# Side-chain substitutions in a nanobody modelled against a DUF882 domain-containing protein

## Starting design

The starting design was a 114-residue nanobody (VHH) directed at a bacterial DUF882 domain-containing protein. Residues are numbered sequentially along each chain, without an antibody numbering scheme.

Target sequence: MPSLSPHFRLEELACRCGCGGEAQPEILANLTRVVLMLERVRLAIGHKPIRITSGYRCAKHNKAVGGRPQSLHLTGRAADIQVDDLLPSQLQAIVIKSVPEAHGIGRHARFTHLDVRGFRLIFDYS

Starting nanobody: QVQLVETGGGLVQPGGSLRLSCTASGFSLSFILYTWYRQAPGKQRELVAVILQNGDYQNYTDSVRGRFTISRDNTKNMVYLQMNSLKPEDTAVYYCNVNASDSWGQGTQVTVSS

All structures and outcomes were computed by structure prediction, and none was measured in an assay.

The nanobody sat across the target's N-terminal loop and a helical stretch from Ala23 to Leu36. In CDR1, binder Ile32 touched target Leu4, Ser5 and Thr32, while binder Leu33 met target Ala29 and Thr32. Binder Leu47, Val50 and Asn59 gathered around target Pro25, and binder Leu52 covered target Pro2 and Leu4. CDR2 hydrogen-bonded to the target backbone at Ser3 and Ala23, and CDR3 lay by target Arg33 and Leu36.

Each variant was built from, and compared with, the best design up to that point, called the parent.

## Leu29 to Glu, Asn54 to Ile, Asp56 to Gly

This variant ranked better than the starting design and became the parent. In CDR1, Glu29 formed a salt bridge with target Arg33, where leucine had made no stable contact. In CDR2, Ile54 traded a hydrogen bond to the target Ser3 backbone for packing against target Ser3 and Ser5. Position 56 stayed off the interface. Binder Asn99 also gained contact with target Thr32 and a backbone hydrogen bond to target Arg33. Charge pairing and broader packing were both plausible contributors, but neither was isolated.

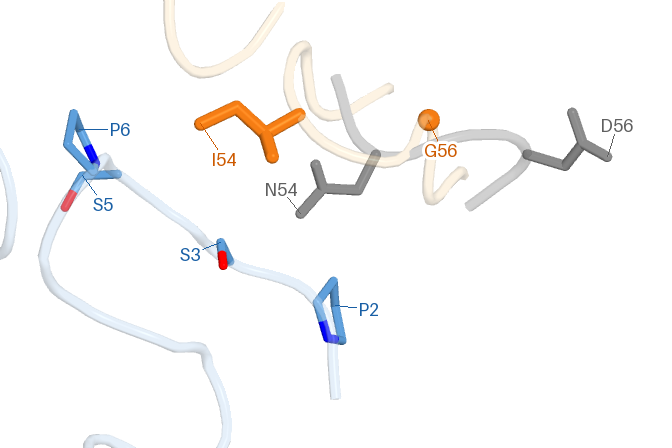
Asn54 to Ile and Asp56 to Gly near target Pro2, Ser3, Ser5 and Pro6, with old side chains gray, new ones orange and target residues blue. Throughout, dashed lines are the polar contacts of just the one model drawn; a bond that most other predictions lack is treated as absent in the text.

## Asn99 to Tyr, Ala100 to Trp

The CDR3 pair ranked far worse. Asn99 had touched target Thr32 and Leu36 and bonded through the backbone to target Arg33, whereas Tyr99 met target Ala29 and hydrogen-bonded to target Asn30. Trp100 kept target Arg33 but exchanged Ala29 for Thr32. Binder Ile32 lost its contacts with target Leu4, Thr32 and Leu36 as binder Phe31 moved in, suggesting that the large rings displaced CDR1.

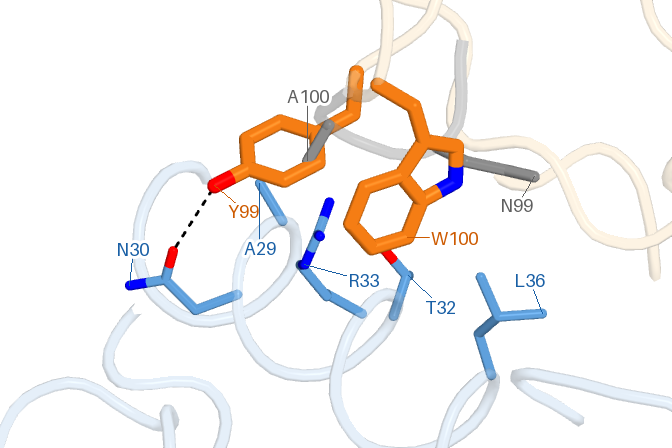
Asn99 to Tyr and Ala100 to Trp beside target Ala29, Asn30, Thr32, Arg33 and Leu36.

## Glu29 to Gln, Val50 to Ser

These substitutions underperformed the parent by a wide margin, and the complex could not be modelled reliably. Gln29 removed the charge that had paired with target Arg33, and Ser50 put a hydroxyl where valine had made nonpolar contact with target Pro25. Either could have been responsible.

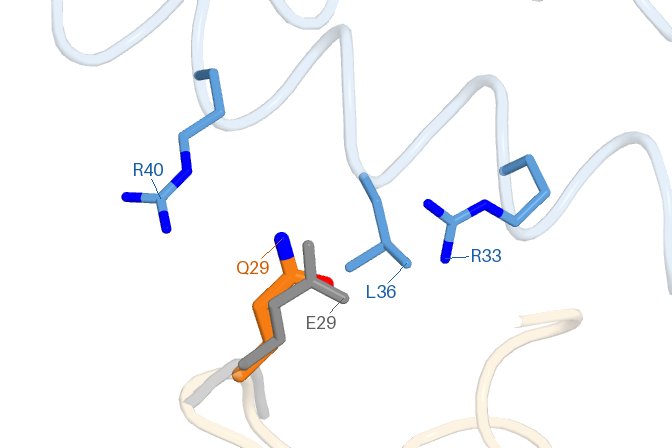
Glu29 to Gln near target Arg33, Leu36 and Arg40, with the variant laid onto the parent's pose.

## Ser28 to Thr, Ile32 to Leu, Ala100 to Gly

The ranking was essentially unchanged, and the parent was retained. Binder position 28 remained away from the target. Binder Leu32 kept target Thr32 and Leu36 but exchanged Leu4 for Ser5, while binder Glu29 and Ile54 reached target Leu36 and Pro6, respectively. Without a methyl group, Gly100 only grazed target Ala29 and Arg33. Gains and losses may have cancelled.

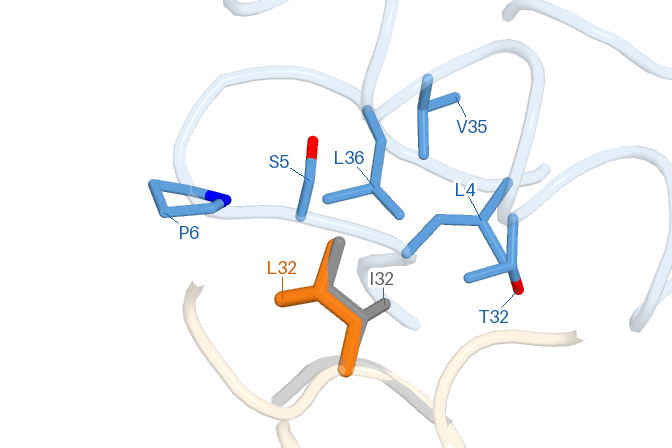
Ile32 to Leu among target Leu4, Ser5, Pro6, Thr32, Val35 and Leu36.

## Ile54 to Leu, Tyr57 to Gly, Asn99 to Glu

This combination ranked far worse and gave no dependable pose. Gly57 removed the ring that had covered target Pro2 and Leu28. Leu54 changed the branching beside target Ser3 and Ser5, and Glu99 placed a longer, charged side chain by target Thr32 and Leu36. Their separate effects were unresolved.

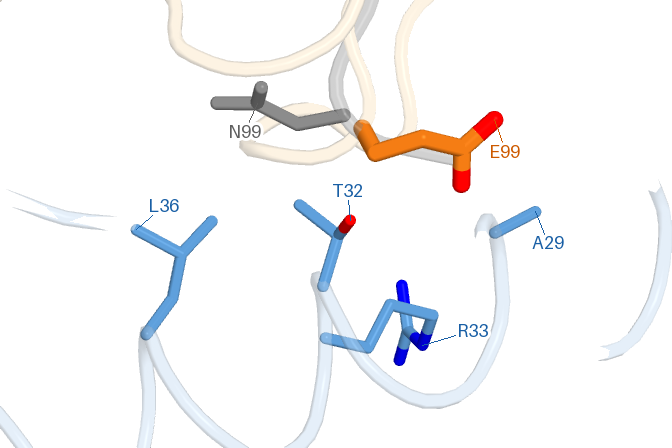
Asn99 to Glu near target Ala29, Thr32, Arg33 and Leu36.

## Val50 to Ile, Leu52 to Arg

The variant underperformed heavily, with its placement on the target left uncertain. Val50 had rested against target Pro25, and Leu52 against target Pro2 and Leu4. Arginine is chemically ill-suited to such a nonpolar patch, although crowding by the larger Ile50 could not be excluded.

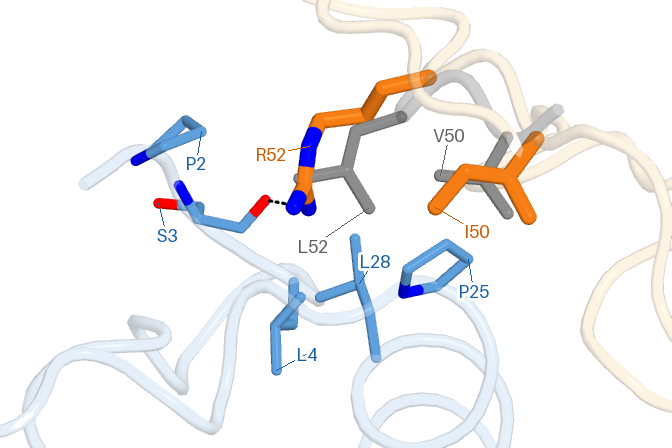
Leu52 to Arg and Val50 to Ile near target Pro2, Leu4, Pro25 and Leu28.

## Ser101 to Trp

This single CDR3 substitution ranked far worse. Serine had brushed target Arg33, and tryptophan made similarly marginal contact with target Leu36. Meanwhile, binder Ile32 lost target Leu36, and binder Asn99 lost both target Thr32 and its backbone bond to target Arg33. The indole apparently disturbed its neighbours while adding little itself.

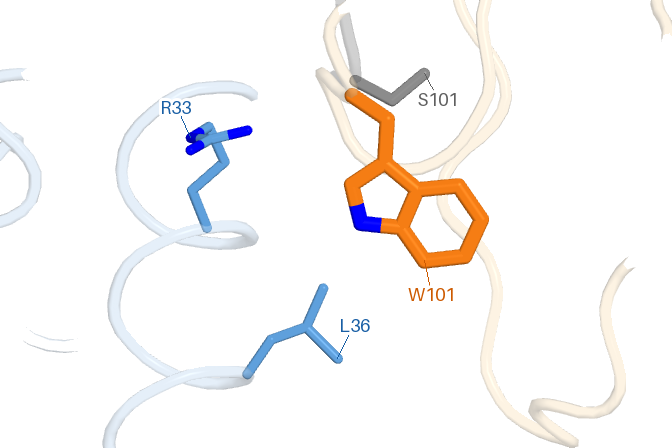
Ser101 to Trp beside target Arg33 and Leu36.

## Leu33 to Ile, Tyr57 to Phe, Asn99 to Leu

Together, these ranked worse than the parent. Binder Ile33 added target Leu28 to its contacts with Ala29 and Thr32, and Phe57 added target Ala23 to Pro2 and Leu28. Leu99, however, only skimmed the helix and lacked the backbone bond to target Arg33, while binder Ala100 lost target Ala29. A loosened CDR3 may have outweighed the added packing.

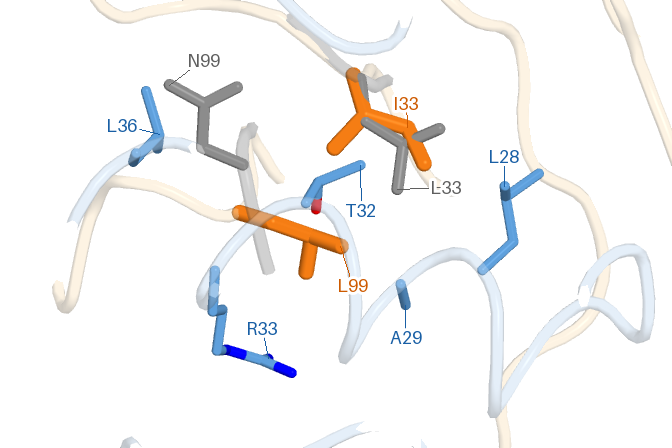
Asn99 to Leu and Leu33 to Ile near target Leu28, Ala29, Thr32, Arg33 and Leu36.

## Leu33 to Tyr, Asn59 to Ile, Asn99 to Tyr

The variant fell far below the parent, and no convincing complex emerged. Tyrosines replaced smaller residues that had fitted against target Ala29, Thr32 and Leu36, possibly crowding the helix. Ile59 also lacked the amide with which Asn59 had hydrogen-bonded to the target Ala23 backbone.

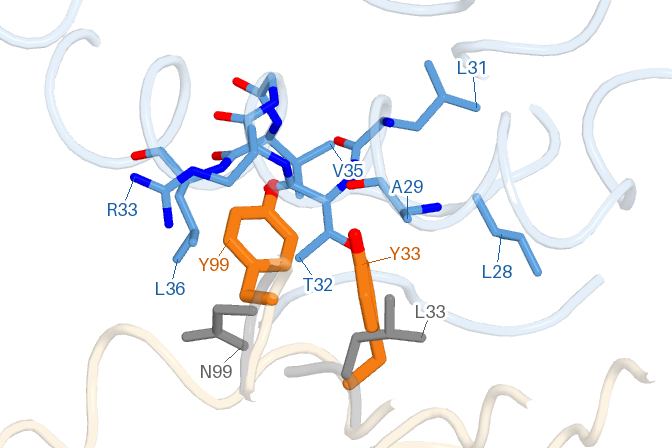
Leu33 to Tyr and Asn99 to Tyr near target Ala29, Thr32, Arg33 and Leu36, with the variant laid onto the parent's pose.

## Asn59 to His, Asn99 to Tyr, Ala100 to Trp

This set ranked far worse, without a trustworthy pose. His59 altered the hydrogen-bonding group beside target Ala23 and Pro25. Because the same CDR3 pair had already underperformed badly, the result said little about histidine itself.

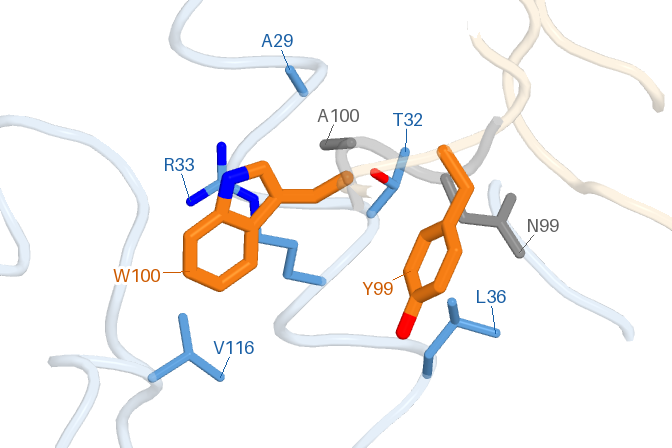
Asn99 to Tyr and Ala100 to Trp near target Ala29, Thr32, Arg33 and Leu36.

## Tyr57 to His

Histidine at this CDR2 position underperformed in silico. Tyrosine had lain against target Pro2 and Leu28, whereas histidine made only glancing contact with target Ala23 and Leu28. The smaller, more polar ring probably covered this nonpolar surface less well.

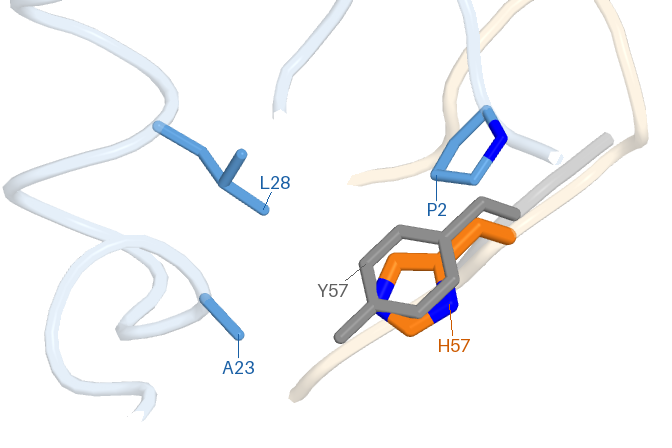
Tyr57 to His beside target Pro2, Ala23 and Leu28.

## Ile32 to Val, Tyr57 to Gly, Asn59 to Asp

The three substitutions ranked far worse, and the binder's position was unresolved. Val32 shortened a side chain that had reached target Leu4, Thr32 and Leu36, and Gly57 removed the ring over target Pro2 and Leu28. Aspartate, unlike Asn59, would not normally donate a hydrogen bond to the target Ala23 backbone. Any of these could have contributed.

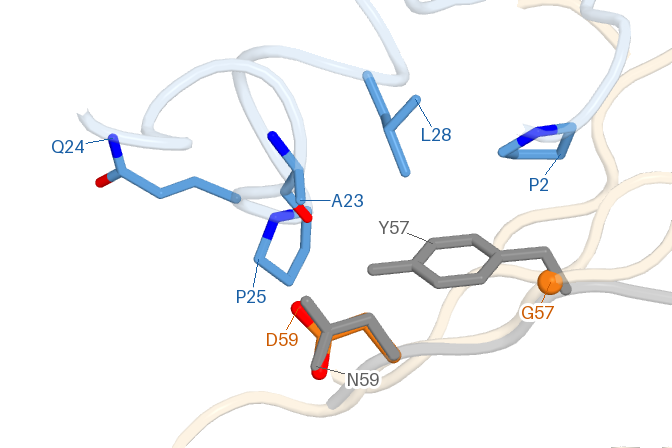
Asn59 to Asp and Tyr57 to Gly near target Pro2, Ala23, Pro25 and Leu28, with the variant laid onto the parent's pose.

## Ile32 to Leu

On its own, this substitution ranked far better and was carried forward. Isoleucine had touched target Leu4, Thr32 and Leu36, whereas leucine lay against target Ser5 and Leu36, and binder Ile54 gained target Pro6. Moving the side-chain branch outward may have improved the fit between loop and helix. In the earlier neutral variant, Thr28 or Gly100 presumably masked this benefit.

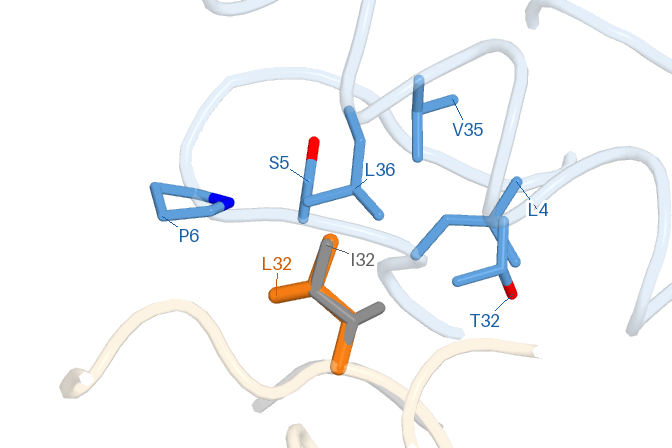
Ile32 to Leu among target Leu4, Ser5, Pro6, Thr32, Val35 and Leu36.

## Leu32 to Trp, Ala100 to Ile

The pair underperformed the new parent by a large margin. Trp32 kept target Ser5 and reached Pro6 but lost Leu36. Ile100 kept target Ala29 but lost Arg33. Both larger residues thus gave up helix contacts, suggesting limited room there.

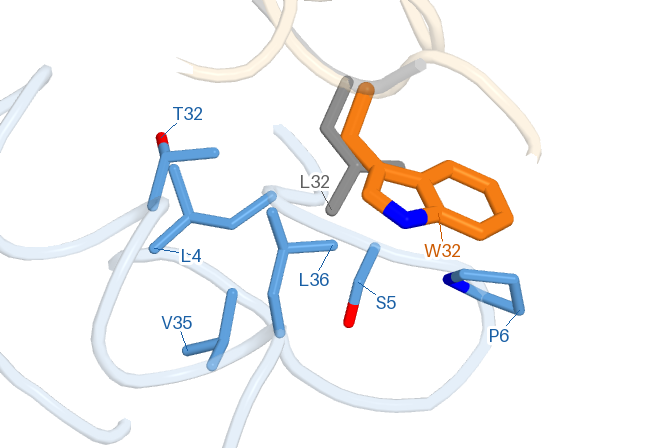
Leu32 to Trp near target Ser5, Pro6, Thr32 and Leu36.

## Phe31 to Ile, Gln58 to Thr

This variant outperformed the parent in silico and replaced it. Neither CDR1 position 31 nor CDR2 position 58 made stable contact with the target before or after, so the contacts did not explain the gain.

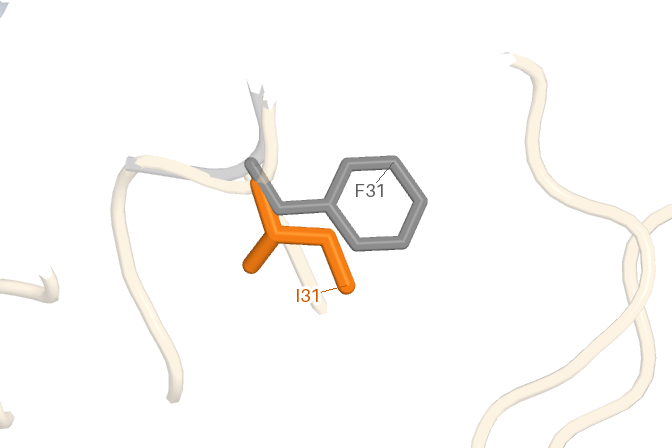
Phe31 to Ile, with no target residue close enough to be drawn.

## Asn99 to Arg

Arginine ranked far worse, and the parent was kept. Asn99 had touched target Leu36 and made a backbone hydrogen bond to target Arg33, whereas Arg99 brought a positive charge close to that arginine. Binder Ala100 lost target Ala29 and Arg33, although binder Leu52 gained target Leu28. Repulsion probably compounded the poor fit seen in other variants with a larger residue at position 99.

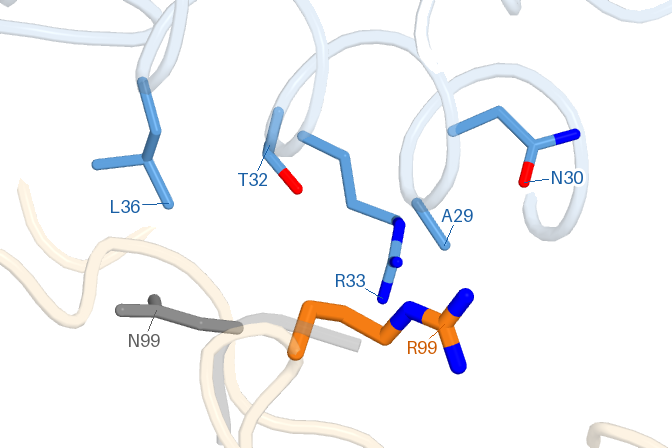
Asn99 to Arg beside target Ala29, Thr32, Arg33 and Leu36.

## Final design

The best design overall combined Leu29 to Glu, Phe31 to Ile, Ile32 to Leu, Asn54 to Ile, Asp56 to Gly and Gln58 to Thr. It ranked far better than the start, and its interface was predicted with confidence.

Final nanobody: QVQLVETGGGLVQPGGSLRLSCTASGFSESILLYTWYRQAPGKQRELVAVILQIGGYTNYTDSVRGRFTISRDNTKNMVYLQMNSLKPEDTAVYYCNVNASDSWGQGTQVTVSS

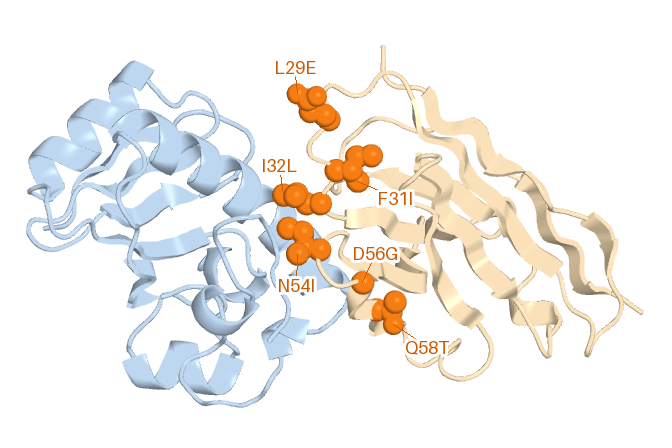
The final complex, with the target pale blue, the binder pale orange and side chains that differ from the start as orange spheres.

## What the predictions favored for this target

The predictions favored mostly nonpolar, closely fitted side chains. The clearest preference was leucine at binder position 32, between target Ser5 and Leu36. Binder Leu52 and Ile54 covered the target's N-terminal loop, and Tyr57 outperformed histidine over target Pro2 and Leu28. Binder Leu33 met target Ala29 and Thr32, Leu47 and Val50 met target Pro25, and Asn59 bonded to the target Ala23 backbone, though none of these four was varied alone. Binder Glu29 arrived in an improved variant, but its salt bridge was not among the final contacts.

Against target Arg33 and Leu36, the models favored compact CDR3 residues: Asn99, Ala100 and Ser101. They disfavored bulk at these positions and positive charge beside target Arg33. Variants that put polar residues at binder positions 50 or 52, removed the ring at 57 or replaced Asn59 also ranked far worse, always alongside other substitutions.